# A minibinder at the strand edge of an AraC-type protein

A valine on a target loop, just ahead of a β-strand, sits at the center of this site, surrounded by hydrophobic binder side chains. The target is an AraC-type DNA-binding domain-containing protein from Cryptosporangium, possibly a single domain of it. All structures and effects on binding described here come from computer prediction, not from experiments.

Target sequence: MHAPTTTTEIVLSVCCTGRPELVVLGPRTRALYYEPNGNPVAPRFRLTAGQARAAFGMPVTEFTDQVVPLPSADAGQLAERWLAAPSRPGAVLEPYLAAAAPAADRETRWVDAAAARLAGGTPIAAVADDLGVSERHLRNRFAAAVGVSPKHYARIQRVRRVLDEIGSAPFAQLAAQAGYYDQSHLGREFRQLMGVSPAAFAAGRRPAPRTCATTKAS

Starting binder, 65 residues: DRSFSLSGDVFTRDGDIFTFEVGTVTFVYDAKTRTLYEKDKDGNLVEFAKNAKLDSFDSDYEIYV

Backbone model:
Amino acid sequence: MHAPTTTTEIVLSVCCTGRPELVVLGPRTRALYYEPNGNPVAPRFRLTAGQARAAFGMPVTEFTDQVVPLPSADAGQLAERWLAAPSRPGAVLEPYLAAAAPAADRETRWVDAAAARLAGGTPIAAVADDLGVSERHLRNRFAAAVGVSPKHYARIQRVRRVLDEIGSAPFAQLAAQAGYYDQSHLGREFRQLMGVSPAAFAAGRRPAPRTCATTKAS
Amino acid sequence: DRSFSLSGDVFTRDGDIFTFEVGTVTFVYDAKTRTLYEKDKDGNLVEFAKNAKLDSFDSDYEIYV
């Protein structure tokens, strides 16, 4: 299972032909369930919101729930360099990302601040007030840069906090610690994002695996 | 942030110890100490990262460094 995520990642894929390739994973709005299949170890490099927007020259929403080859003539060479030094993806990828986007870092600084506050549980209205923008303005700019709405970003962060601690405490306590109003709020949101209730998930129950082109794997 | 996704049969596990390869490089993760090691050419474990977090969902694992 792949949990919902709010990040865009570059992944080194080493399966099939033995040749390495680079794949872009956009944000994942809901959990993805798949059959275990012996996929290779997949090193990942998480992009900042600024790096993601800059690296592709388009809104990150184009990659939401997508798995696509890195759209670069250098992708094969970068993949081989990463495979040769798998512990140091920054040395391989950061020069490539920096060449794409000096100006984008200034344009996305407020996005990173907004994301950190939403991840910390700050209400959307308070984040908008702190940034001096309307909620509508925050929603539109944030979605374009991050690939999910501020509301969905906060939902993913809450569900992931529960996933990190599932089985360690009663669900009422997990709900309070993760920033839910109550256990019923946790139950509804968890079911929407994970496809099953928290109790079913803790008992090992899962939705049927997906078998189409939306299945994650190189 | 960086991570390693481990799924299926591409790693070995002995209790809290995970062993896996990327290319020709062998990594060893100790979940008890949350330490990721890289194996050198002599077979010695060299610390690569401390405070590496393990996420586990079903039989799949993600190691964040």

The binder's first strand pairs with the target strand running from A42 to R46. Each trial makes one swap in the working design, the best variant so far, and is judged against it.

## Loops and flanks of the paired strands

Trial 1, V10M, changes a binder loop valine that rests on target P40 and V41. In silico, it ties with the working design. Methionine keeps only P40, and binder F4 and V22 also lose touch with V41, apparently at little cost.

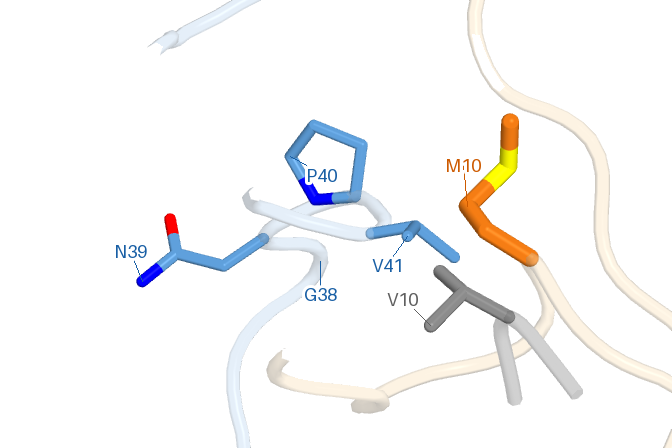
V10M, with the old side chain in gray, the new one in orange, and target G38, N39, P40 and V41 in blue. Dashes in these pictures mark polar contacts in a single prediction; a bond that most other predictions lack is treated as absent in the text.

In trial 2, S7N replaces a first-strand serine that grazes target Y34 and N39. The predicted standing is unchanged. Asparagine merely brushes target H2 and Y34, so one marginal contact seems to replace another.

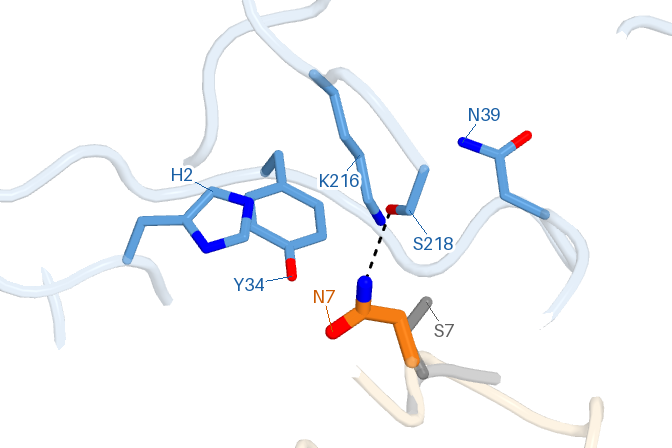
S7N near target H2, Y34 and N39.

Binder F57, on strand 7, lies against target M1 and L163, and trial 3 tests F57W. The two designs come out level. Tryptophan adds target A3 and F201, and binder K53 gains a salt bridge to target D164, so more contact need not mean a better prediction.

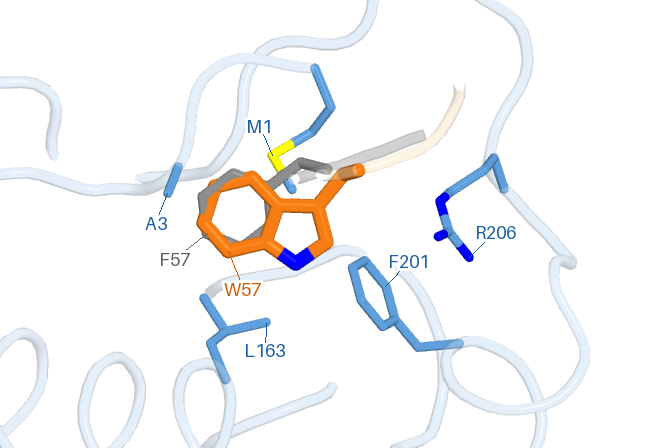
F57W among target M1, A3, L163 and F201.

Trial 4, F57I, trades that same ring on M1 and L163 for a branched aliphatic side chain. Again, computed performance holds steady. Isoleucine retains only M1, suggesting that an aromatic ring is dispensable here.

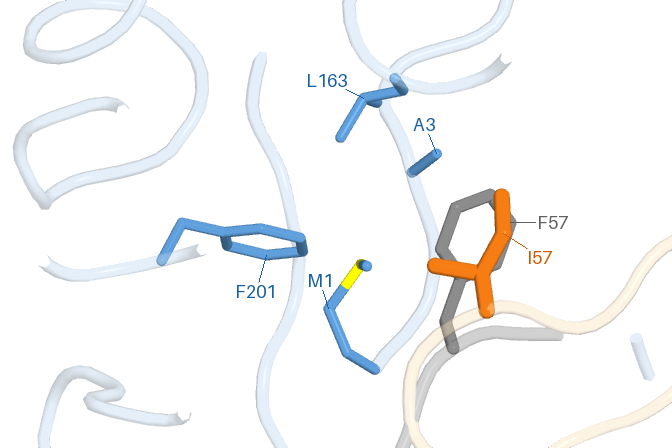
F57I with target M1, A3, L163 and F201.

With V10Y, trial 5 returns to the valine on target P40 and V41. It matches the working design. Tyrosine lies along target G38, N39 and P40, while binder D60 loses its hydrogen bond to the target M1 backbone. Added bulk seems to bring no net benefit on this loop.

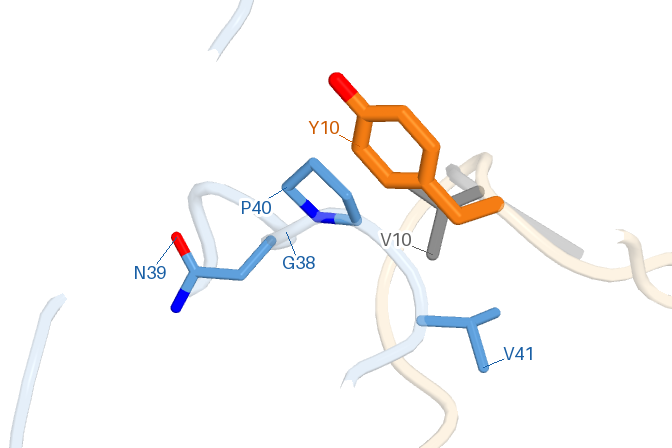
V10Y beside the target loop from G38 to V41.

Trial 6 makes V25T on strand 4, where the valine touches target P86. The swap is neutral in silico. Threonine keeps the contact, probably because its branched shape resembles valine's.

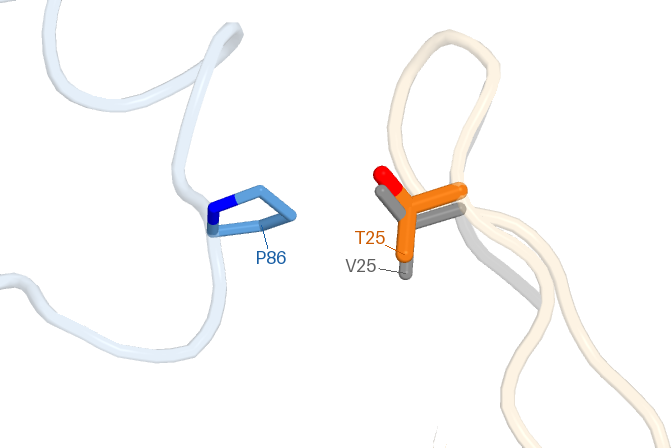
V25T next to target P86.

Trial 7, S7Y, puts a ring in place of the serine that skims target Y34 and N39. Neither design has the edge. Tyrosine settles against target H2, Y34 and N39 and hydrogen-bonds to R44, but binder E62 loses its salt bridge to that arginine. Gain and loss may cancel, and the starting sequence remains the working design.

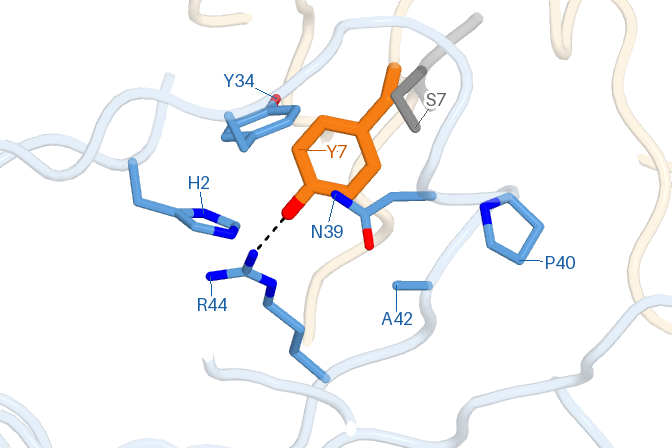
S7Y with target H2, Y34, N39 and R44.

## The hydrophobic center and the Y34 flank

Binder V22, on strand 3, nestles among target V41, P43 and P86. Trial 8 introduces V22M, which underperforms in silico and is dropped. The prediction gives no reliable placement for this binder, so there are no new contacts to interpret.

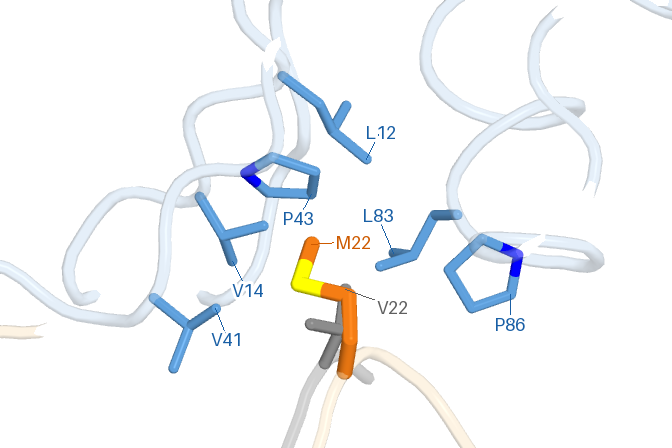
V22M with target L12, V41, P43, L83 and P86.

Trial 9, D60F, replaces a strand 8 aspartate that hydrogen-bonds to target Y34 and the backbone of M1. This variant outperforms the working design in silico and takes its place. Phenylalanine lies against target H2, Y34, E35 and P36. A ring suits tyrosine and proline surfaces, but the benefit could also come from removing a charge that is costly to shield from water.

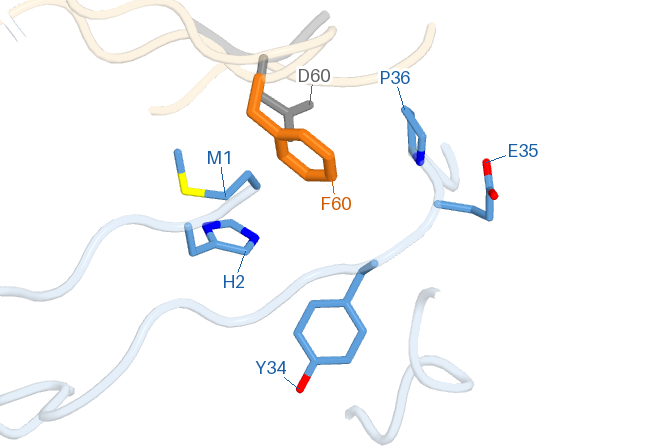
D60F beside target M1, H2, Y34, E35 and P36.

## Along the binder's first strand

In trial 10, L6S exchanges a leucine resting on target V41 for a small polar residue. It underperforms in silico, so leucine stays. Serine makes only glancing contact with target V41, A42 and P43, and the binder shifts. New backbone hydrogen bonds join binder S5 to target R44 and binder S7 to target A42, while binder D1 loses its backbone pairing with target R46. Leucine probably helps hold the strands in register.

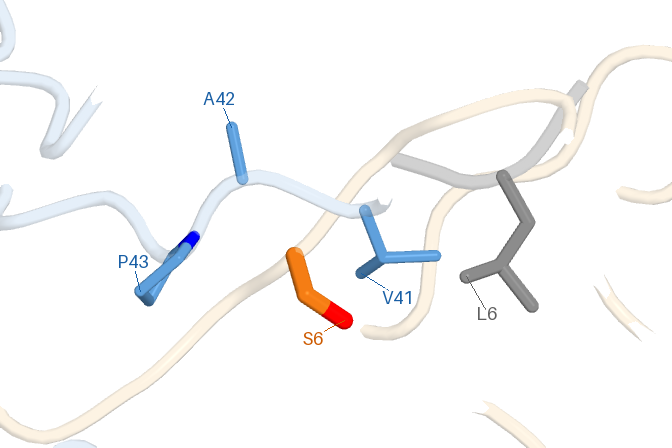
L6S near target V41, A42 and P43, with the old binder overlaid on the new pose.

Binder S5 pairs through its backbone with target A42 and hydrogen-bonds to R44. Trial 11 tests S5W, with no appreciable change in the prediction. Tryptophan preserves the pairing and leans on target H2, A42 and R44, but the hydrogen bond to R44 goes, as does binder F60's contact with target Y34. The backbone may matter more here than the side chain.

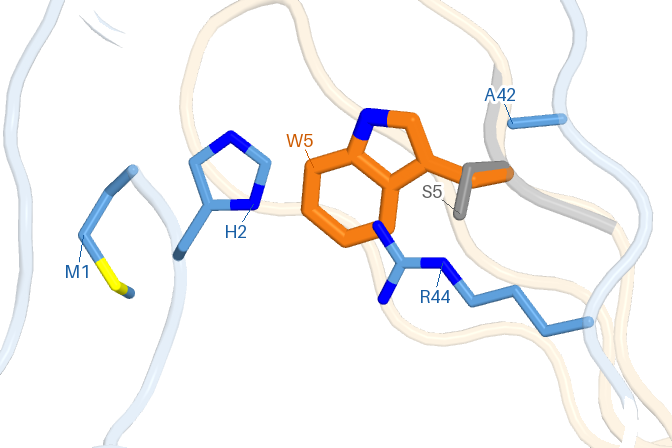
S5W with target H2, A42 and R44.

Trial 12, R2Y, changes an arginine that lies against target P89. In silico the variant outperforms the working design, and R2Y is carried forward alongside D60F. Tyrosine touches the same proline, so the contacts alone do not explain the gain. A flat, uncharged ring may simply fit proline better than a flexible, charged chain does.

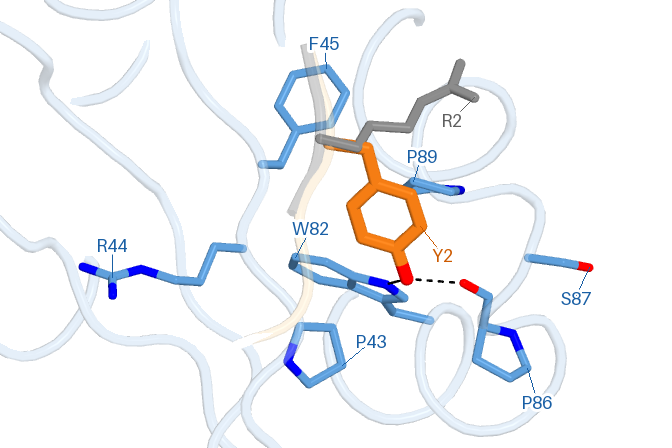
R2Y among target F45, W82, S87 and P89.

## From Y34 to the surfaces around V41

Trial 13 applies F60T to the ring that settled against target H2, Y34, E35 and P36. The result is on a par with the working design, which keeps F60. Threonine scarcely reaches target M1 and gives up the ring's packing. The earlier gain therefore seems to owe more to losing aspartate than to adding phenylalanine.

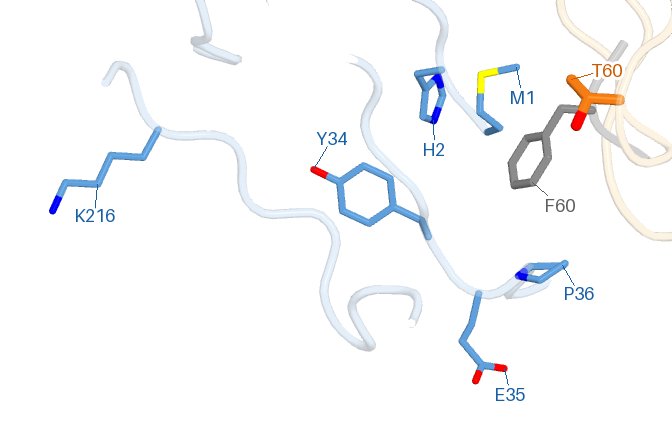
F60T with target M1, H2, Y34, E35 and P36.

Trial 14 repeats V22M, now on the D60F+R2Y background, where the valine still meets target V41, P43 and P86. Once more it underperforms in silico. This time methionine is seen keeping those partners and extending to target L12 and L83. The longer, more flexible chain may fit awkwardly in a space that valine already fills well.

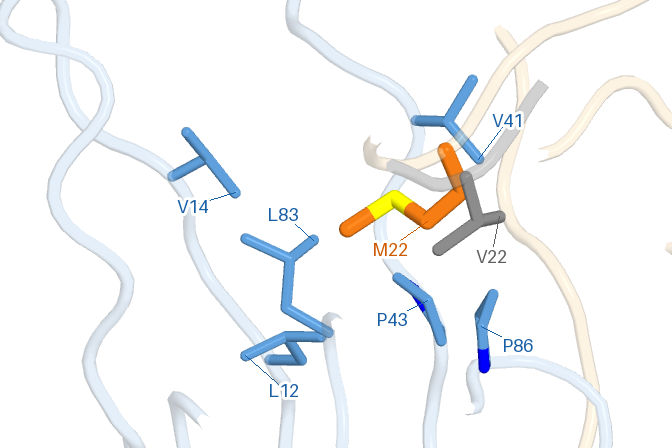
V22M among target L12, V14, V41, P43, L83 and P86.

In trial 15, V22Y replaces the same valine between V41, P43 and P86. It underperforms by a wide margin in silico, and V22 stays. Tyrosine also extends to target L12 and L83, while binder F4 loses target V41 and binder S7 gains a backbone hydrogen bond to target P40. A rigid ring plausibly crowds this space more than methionine does, and its hydroxyl may be poorly suited to nonpolar neighbors.

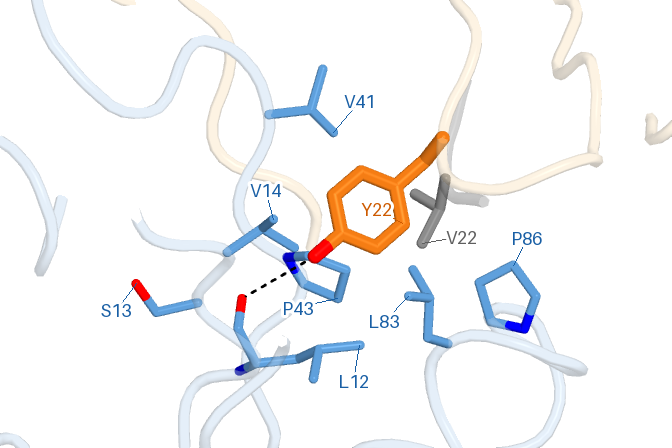
V22Y with target L12, V41, P43, L83 and P86.

Trial 16, V10N, changes the binder loop valine, which now touches target G38, P40 and V41. The swap outperforms the working design in silico and is kept. Asparagine stays against P40 and V41 and hydrogen-bonds to the backbone of target N39 and P40. Elsewhere, binder S7 engages target P36 and binder Y2 meets target S87, though binder F4 loses V41. The small amide probably satisfies exposed backbone groups, which neither methionine nor tyrosine did on the earlier background.

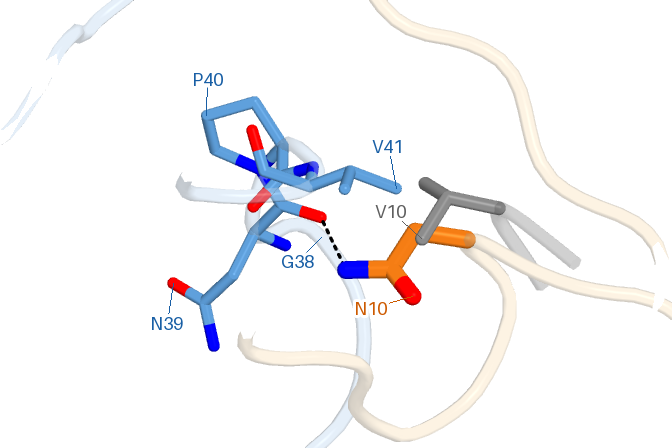
V10N beside target G38, N39, P40 and V41.

## The whole interface

The best design is R2Y+V10N+D60F. It far outperforms the start in silico, and its interface is predicted with confidence.

Final sequence: DYSFSLSGDNFTRDGDIFTFEVGTVTFVYDAKTRTLYEKDKDGNLVEFAKNAKLDSFDSFYEIYV

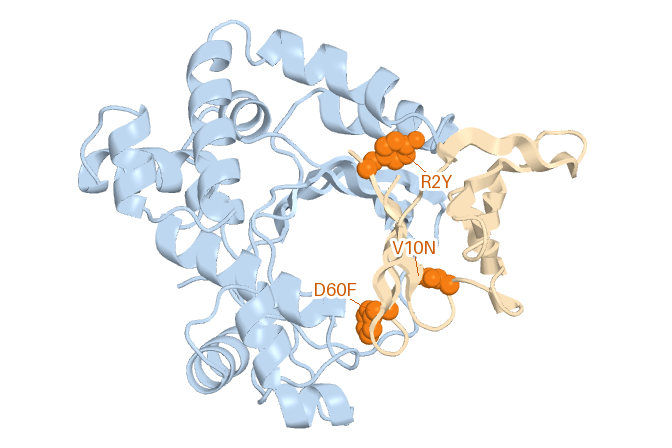
The final complex, with the target in pale blue, the binder in pale orange and the side chains of R2Y+V10N+D60F as orange spheres.

The predictions favor a binder whose residues 1, 3 and 5 pair through their backbones with target R46, R44 and A42. Behind that pairing, hydrophobic binder residues L6, F20 and V22 cover target V41, while binder V25 and F27 cover target P86. Around this center, the predictions prefer tyrosine at binder position 2 against target P89, a small amide at 10 for the target loop's backbone, and an uncharged residue at 60.

Binder positions 5, 7, 25 and 57 tolerate the swaps tried, with no computed reward for extra bulk at 5, 7 or 57. The changes to avoid lie in the center, where the predictions favor keeping leucine over a small polar residue at 6, and a compact valine over a longer or bulkier side chain at 22.